The target was an Acidilobus protein containing the DNA-binding domain of a methylated-DNA-[protein]-cysteine S-methyltransferase.

Target sequence: MTQRAVEEMVYEAVKRIPRGKVTTYGAIAKALGISPRAVARALSKNPRPIEVPCHRVVMSNGRLGGYSFGGPEAKRRLLESEGVRFDKSGRVLKEHIIRDLSIDKNL

The binder was an antibody Fv, with its heavy chain (HC) and light chain (LC) each numbered sequentially.

Starting design: VH: QVQLVQSGAEVKKPGASVKVSCKASGYTDTLYIDHWVRQAPGQGLEWMGRILVIIGYAKYAPRLQDRVTMTRDTSTSTVYMELSSLRSEDTAVYYCARSIGSDDLLYWGQGTTVTVSS VL: DVVMTQSPLSLPVTLGQPASISCKSSQSLVFTSGTNILHWFQQRPGQSPRRLIYKASNRSSGVPDRFSGSGSGTDFTLKISRVEAEDVGVYYCMQSVEIPPTFGQGTRLEIK

Predicted structure:
């Protein structure tokens, strides 16, 4: 499988995450049968940041992780503008996190 | 819808800087990106850069990145493009444009003429 | 940078006749879901550019249905089925799948 094919699969999965929700690197990795590191690498190369909403992908514990367009502080600001809320420790509240990305469970 | 209104014409000398503003009116509930595109007299369009307005993060065309800075003031719904170390070849009409969600360059400002002459 | 090549660069057309403008890219413009990130803009004399067609074939709101876009990968076409006087101007294709986004050289449409 080519690196371009991996990137396209990751971007397609992320595009399905609606405003006000997030998913995790692990959930995407599980859905696509690839490593979480491969997911993170694909998202770091995202050429179209709003169309492919890579800011909606967080760590499994709800922490933000990185964001190629200004780091975790920028990522938080984008998520807050979309109605995502955080706890005192800076983790996305569980109600916003989608952990099962099976293709039959459309949002 | 969205309307983009730019600052007025500028005349500058080589070596100076120019700062062009682009003020948005209207409402959108979708994330947007503002771009700057310029057009030298009798020539085509050149993309200069973009800014993710809510977070203030800008990305520039590699040919210009050493001389261009894009900023915003969210309180006035205004983005700015500043071009430094001006040369005569920077004489152009400068446009701002807005992408809304996946709609690239949907709204355009009226253009700002910048003339660089000695 | 992705090079966008338009032809013809000058296009004189008789009123009421069809017009066709070619745009070729130096690499594929296909993005996710088979979507081609290729747009067409019209610039009337003395005016700002206006987006006519986005993502190869979708007409922007308010654009007359005599304008259509087609093509995929590296080869794209803008067609005007019956040219009207108001269509005079310069037409640009643009890709935004790669940074920097790049424009074609422009096609000047004139009435004979």
């Amino acid at each position: 499988m080519t690196q371009r094919a991996v990137e396209e699969m990751v971007y397609e999965a992320v595009k399905r995450i609606p405003r006000g929700k997030v998913t995790t690197y692990g959930a995407i990795a599980k859905a696509l049968g690839i490593s979480p590191r491969a997911v993170a690498r694909a998202l770091s190369k995202n050429p179209r940041p709003i169309e492919v909403p890579c800011h909606r992908v967080v760590m499994s514990n709800g922490r933000l992780g990185g964001y190629s367009f200004g780091g975790p502080e920028a990522k938080r600001r984008l998520l807050e503008s979309e109605g995502v809320r955080f706890d005192k420790s800076g983790r996305v509240l569980k109600e916003h996190i989608i952990r099962d990305l099976s293709i039959d469970k459309n949002l | 819808q969205v309307q983009l209104v730019q600052s007025g014409a500028e005349v500058k000398k080589p070596g100076a800087s120019v700062k062009v503003s682009c003020k948005a009116s209207g409402y959108t509930d979708t994330l947007y990106i503002d771009h700057w595109v310029r057009q030298a007299p009798g020539q085509g369009l050149e993309w200069m850069g973009r800014i993710l307005v809510i977070i203030g993060y800008a990305k520039y065309a590699p040919r210009l990145q050493d001389r261009v800075t894009m900023t915003r003031d969210t309180s006035t719904s205004t983005v700015y493009m500043e071009l430094s170390s001006l040369r005569s070849e920077d004489t152009a009409v400068y446009y701002c444009a807005r992408s809304i969600g996946s709609d690239d360059l949907l709204y355009w400002g009226q253009g700002t003429t910048v003339t660089v002459s000695s | 940078d992705v090079v966008m090549t338009q032809s013809p660069l000058s296009l004189p057309v008789t009123l009421g006749q069809p017009a066709s403008i070619s745009c070729k890219s130096s690499q594929s413009l296909v993005f996710t879901s088979g979507t081609n990130i290729l747009h067409w803009f019209q610039q009337r004399p003395g005016q700002s550019p206006r987006r006519l067609i986005y993502k190869a074939s979708n007409r922007s709101s308010g654009v007359p249905d005599r304008f259509s876009g087609s093509g995929s990968g590296t080869d794209f076409t803008l067609k005007i089925s019956r040219v009207e006087a108001e269509d005079v101007g310069v037409y640009y294709c643009m890709q935004s799948v790669e940074i920097p986004p790049t424009f074609g050289q422009g096609t000047r449409l004139e009435i004979k």

The site centered on the target's Pro47 to Val52 loop, which mixed nonpolar side chains with charged Arg48 and Glu51. The LC also reached a target helix bearing Tyr11, Glu12 and Lys15, while the HC reached target Phe69, Ala74 and Leu78. All structures and changes in binding came from computation, not measurement.

## Variant 1: HC 102, LC 31 and 37

This variant combined HC Ser102 to Lys, LC Phe31 to Trp and LC Ile37 to Thr. The serine had touched target Glu51, the phenylalanine target Tyr11, Pro47, Arg48 and Val52, and the isoleucine target Arg48. The predicted effect on binding was severely detrimental, so the start remained the working design. No reliable pose emerged, and no single mutation could be blamed.

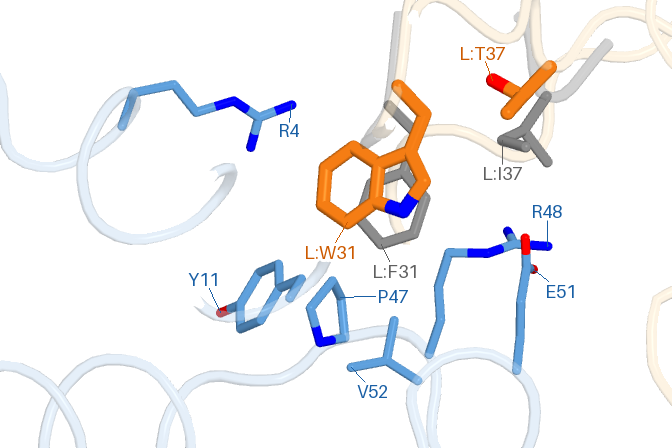
LC Phe31 to Trp and Ile37 to Thr are shown near target Tyr11, Pro47, Arg48 and Val52, with old side chains gray, new ones orange and target residues blue. These views use one predicted model apiece and draw its polar contacts as dashes; the text goes by what most predictions agree on, which may be fewer bonds.

## Variant 2: HC 33 and 102

HC Ile33 to Ser and HC Ser102 to Lys replaced residues resting on target Ile50 and Glu51, respectively. Under these mutations, predicted affinity held steady, and neither was kept. The new serine only grazed Ile50, and the lysine lay against Glu51 without forming a salt bridge. Either both changes mattered little or their effects cancelled.

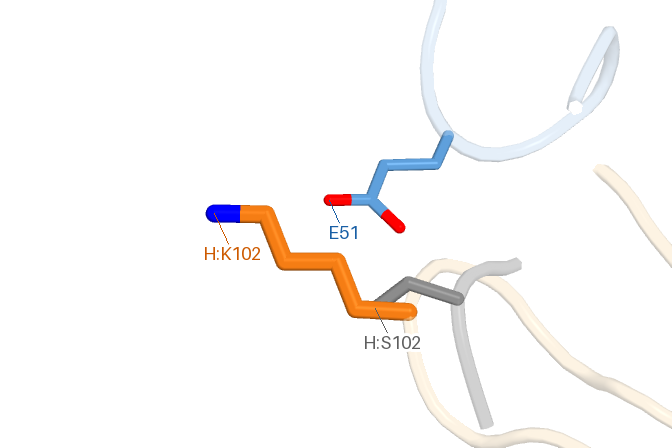
HC Ser102 to Lys is shown with target Glu51.

## Variant 3: HC 57 and 102, LC 32

The mutations were HC Tyr57 to Ala, HC Ser102 to Gly and LC Thr32 to Ser. The tyrosine had covered target Phe69 and Gly70, the serine target Glu51, and the threonine target Tyr11, Glu12 and Lys15. In their presence, modelled binding appeared diminished, and all were dropped. The alanine lost Gly70, the glycine traded Glu51 for a backbone hydrogen bond to target Arg48, and the new serine hydrogen-bonded to Glu12 and Lys15 but lost Tyr11. Lost packing probably outweighed the added hydrogen bonds.

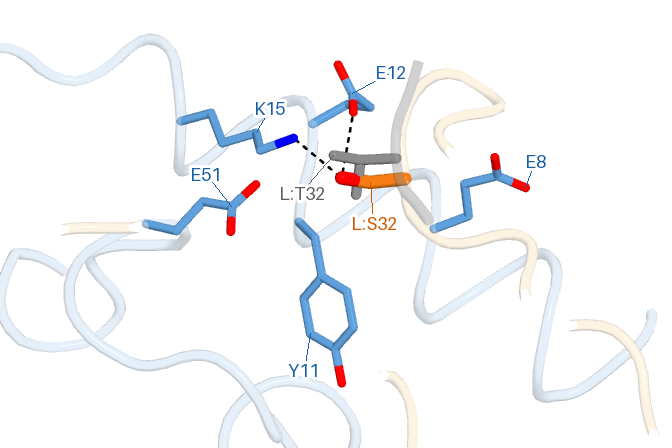
LC Thr32 to Ser is shown with target Tyr11, Glu12 and Lys15.

## Variant 4: HC 33, LC 97

HC Ile33 to His replaced a residue packed against target Ile50, and LC Val97 to Leu one that grazed target Pro47. The binder bearing both was predicted to outperform the working design and took its place. The histidine kept Ile50, and the leucine brushed target Pro47 and Arg48. HC Arg50 and Leu52 left target Pro49, the latter gaining target Ile50 and Leu78, while HC Ser102 gained a backbone hydrogen bond to Arg48. This resettling may have helped, but neither mutation could be credited alone.

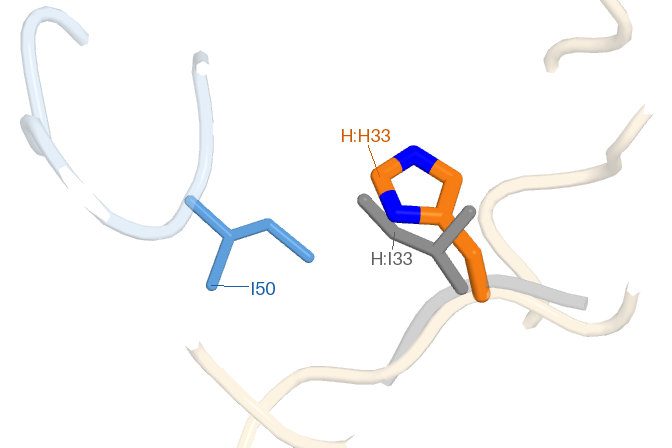
HC Ile33 to His is shown with target Ile50.

## Variant 5: HC 32, LC 31

HC Tyr32 to Phe came with LC Phe31 to Glu. The tyrosine had skimmed target Ile50, while the LC ring had nestled between target Tyr11 and the central loop. This binder was predicted to engage the target far less tightly than the working design and was discarded. Its pose was uncertain, but a charge probably suited the ring's largely nonpolar niche poorly.

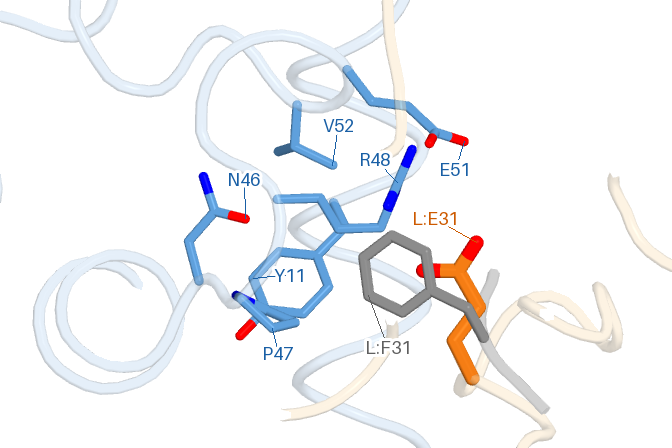
LC Phe31 to Glu is overlaid on the earlier pose, near target Tyr11, Pro47, Arg48 and Val52.

## Variant 6: LC 96

LC Ser96 to Asp altered a residue with a backbone hydrogen bond to target Arg48. The computed effect on binding was neutral, so serine stayed. The aspartate kept that bond and added a salt bridge, but contacts elsewhere disappeared, including the bond from HC Ser102 to Arg48. Those losses, or the cost of stripping water from a charge, may have offset the gain.

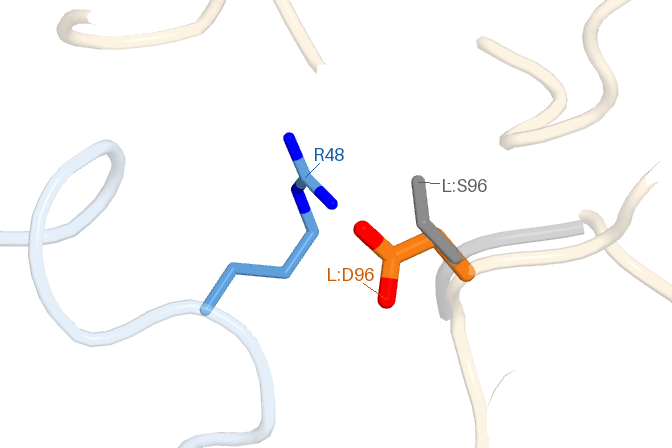
LC Ser96 to Asp is shown with target Arg48.

## Variant 7: LC 37

LC Ile37 to Glu replaced a side chain lying against target Arg48. Under this mutation, predicted affinity fell sharply, and isoleucine stayed. No dependable pose was found. Although glutamate can pair with arginine, this position probably needed nonpolar packing, and nearby target Glu51 may have repelled the acid.

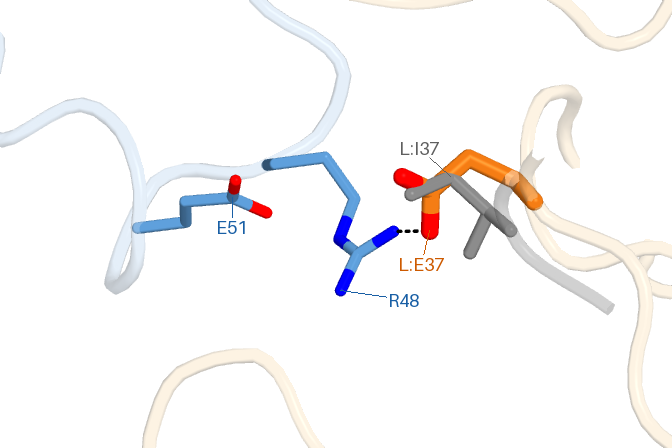
LC Ile37 to Glu is shown with target Arg48 and Glu51.

## Variant 8: HC 54

HC Ile54 to Ala shortened a residue in light contact with target Arg77, Leu78 and Ser81. In its presence, modelled binding appeared diminished, and it was not kept. The alanine retained only a glancing contact with Leu78, suggesting that even loose coverage of this helix contributed.

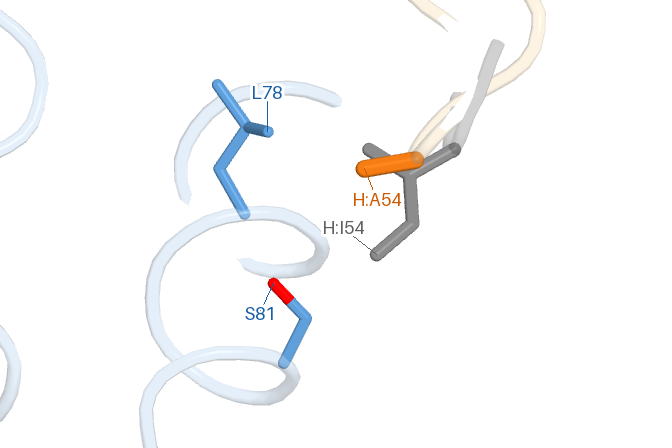
HC Ile54 to Ala is shown with target Leu78 and Ser81.

## Variant 9: LC 31

LC Phe31 to His changed the ring lying among target Tyr11, Pro47, Arg48, Glu51 and Val52. The binder bearing it was predicted to underperform the working design by a wide margin and was set aside. It could not be placed reliably on the target. A smaller, more polar ring apparently could not replace phenylalanine's hydrophobic face.

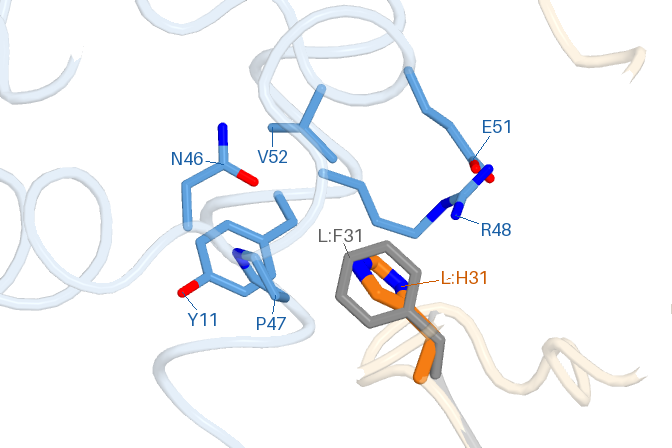
LC Phe31 to His is overlaid on the earlier pose, near target Tyr11, Pro47, Arg48 and Val52.

## Variant 10: LC 33

LC Ser33 to Lys replaced a residue hydrogen-bonded to target Glu12. This binder was predicted to engage the target about as tightly as the working design, which stood. The lysine formed a salt bridge with Glu12 and a backbone hydrogen bond to target Glu8, and its neighbors gained contacts. Exchanging one polar interaction for another probably yielded little net benefit.

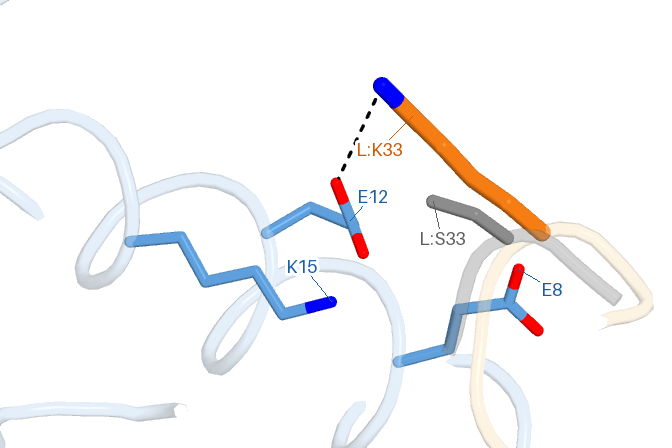
LC Ser33 to Lys is shown with target Glu8, Glu12 and Lys15.

## Variant 11: HC 32 and 102

HC Tyr32 to Met accompanied HC Ser102 to His. The tyrosine had skimmed target Ile50, and the serine had touched target Glu51 and hydrogen-bonded to target Arg48. The predicted effect was strongly detrimental, and both were dropped. The methionine made no lasting contact, the new histidine kept only Glu51, and HC His33 lost Ile50. Since variant 6 had tolerated losing the Arg48 bond, disturbed packing around Ile50 seemed the likelier cause.

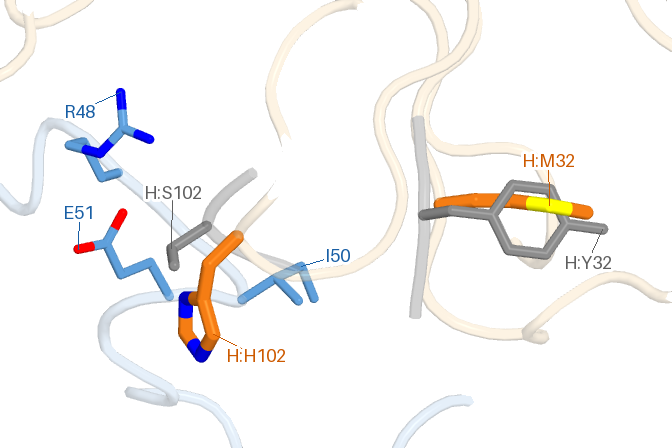
HC Tyr32 to Met and Ser102 to His are shown with target Arg48, Ile50 and Glu51.

## Variant 12: HC 54

HC Ile54 to Leu reshaped the side chain that brushed target Arg77, Leu78 and Ser81. Under this mutation, predicted affinity went up, and it joined the working design. The leucine packed against Leu78, which HC Leu52 released, and made a backbone hydrogen bond to Arg77. Together with the alanine result, this suggested that the helix favored nonpolar bulk, preferably branched farther from the backbone.

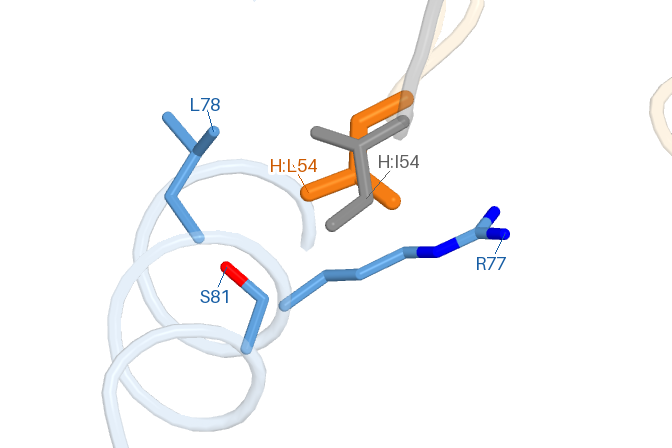
HC Ile54 to Leu is shown with target Arg77, Leu78 and Ser81.

## Variant 13: HC 33, LC 33 and 98

This variant combined HC His33 to Ile, a reversion, with LC Ser33 to Lys and LC Glu98 to Gln. The histidine had touched target Ile50 and the serine target Glu12, while the glutamate had no stable target contact. With all three present, modelled binding appeared enhanced, and this became the working design.

The isoleucine kept Ile50, the lysine formed a salt bridge with Glu12, and the glutamine remained unengaged. LC Thr32 gained contacts with target Glu8 and Glu12, HC Leu52 returned to target Pro49, and HC Leu54 and Ser102 lost their backbone hydrogen bonds. The lysine alone had been neutral, so the contacts did not clearly explain the gain.

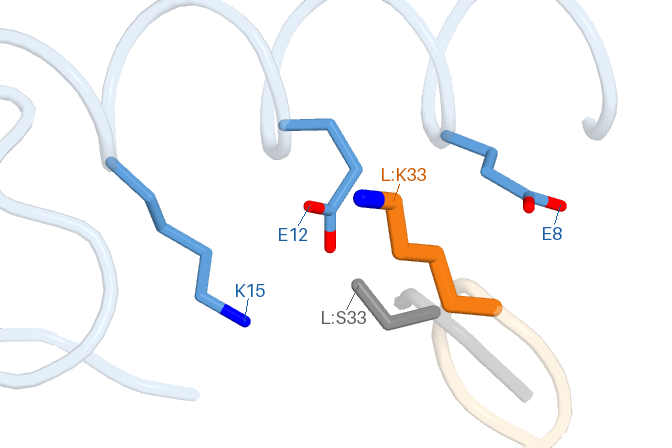
LC Ser33 to Lys is shown beside target Glu8, Glu12 and Lys15.

## Variant 14: HC 55 and 101, LC 31

The mutations were HC Ile55 to Glu, HC Gly101 to Lys and LC Phe31 to Gln. The isoleucine had covered target Ala74, Arg77 and Leu78, the glycine had grazed target Glu51, and the phenylalanine had filled its niche by target Tyr11. This binder was predicted to fall far short of the working design and was discarded. No trustworthy pose emerged. Losing the phenylalanine may have sufficed, given variant 9, though the new charges could also have contributed.

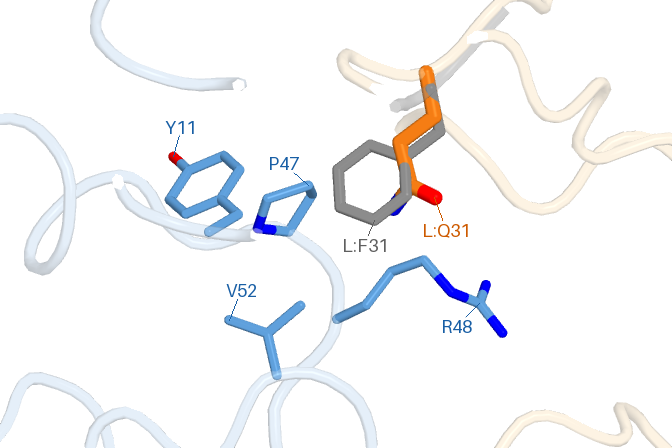
LC Phe31 to Gln is overlaid on the earlier pose, near target Tyr11, Pro47, Arg48 and Val52.

## Variant 15: HC 52

HC Leu52 to Ile altered a residue resting on target Pro49 and Phe69. This binder was predicted to engage the target about as tightly as the working design, so leucine stayed. The isoleucine kept both contacts and added target Ile50, but either isomer apparently covered this patch adequately.

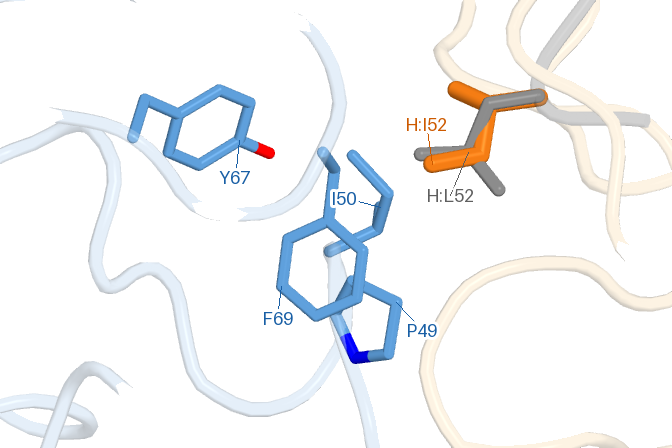
HC Leu52 to Ile is shown with target Pro49, Ile50, Tyr67 and Phe69.

## What the predictions favored

The best design was variant 13, which differed from the start by HC Ile54 to Leu, LC Ser33 to Lys, LC Val97 to Leu and LC Glu98 to Gln. It was predicted to bind far better than the start, with a confidently modelled interface.

Final design: VH: QVQLVQSGAEVKKPGASVKVSCKASGYTDTLYIDHWVRQAPGQGLEWMGRILVLIGYAKYAPRLQDRVTMTRDTSTSTVYMELSSLRSEDTAVYYCARSIGSDDLLYWGQGTTVTVSS VL: DVVMTQSPLSLPVTLGQPASISCKSSQSLVFTKGTNILHWFQQRPGQSPRRLIYKASNRSSGVPDRFSGSGSGTDFTLKISRVEAEDVGVYYCMQSLQIPPTFGQGTRLEIK

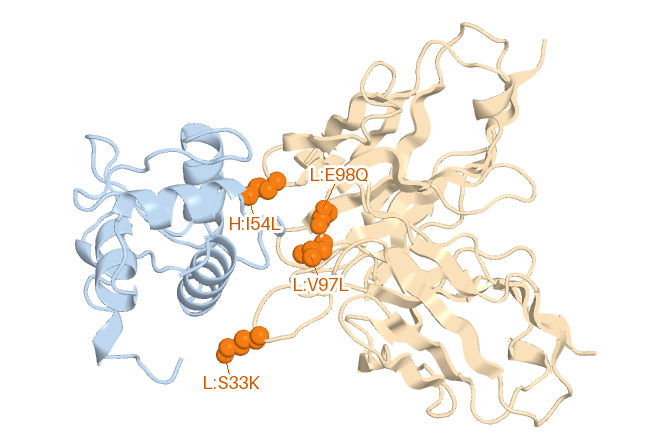
The final complex is shown with the target pale blue, the binder pale orange and side chains that differ from the start as orange spheres.

The predictions favored nonpolar packing around the target's central loop, above all from phenylalanine at LC 31 and isoleucine at LC 37. On the helix bearing target Leu78, they preferred leucine at HC 54 to isoleucine, and isoleucine to alanine. Aliphatic residues at HC 31, 33, 52 and 55 and tyrosine at HC 57 completed the packing, although their individual importance was not established.

Salt bridges joined HC Asp104 to target Arg48, LC Lys55 to target Glu51 and LC Lys33 to target Glu12, but single mutations that added a bridge brought no predicted gain. The predictions argued against replacing LC Phe31, putting an acid at LC 37, trimming several contact residues at once, or pairing methionine at HC 32 with histidine at HC 102.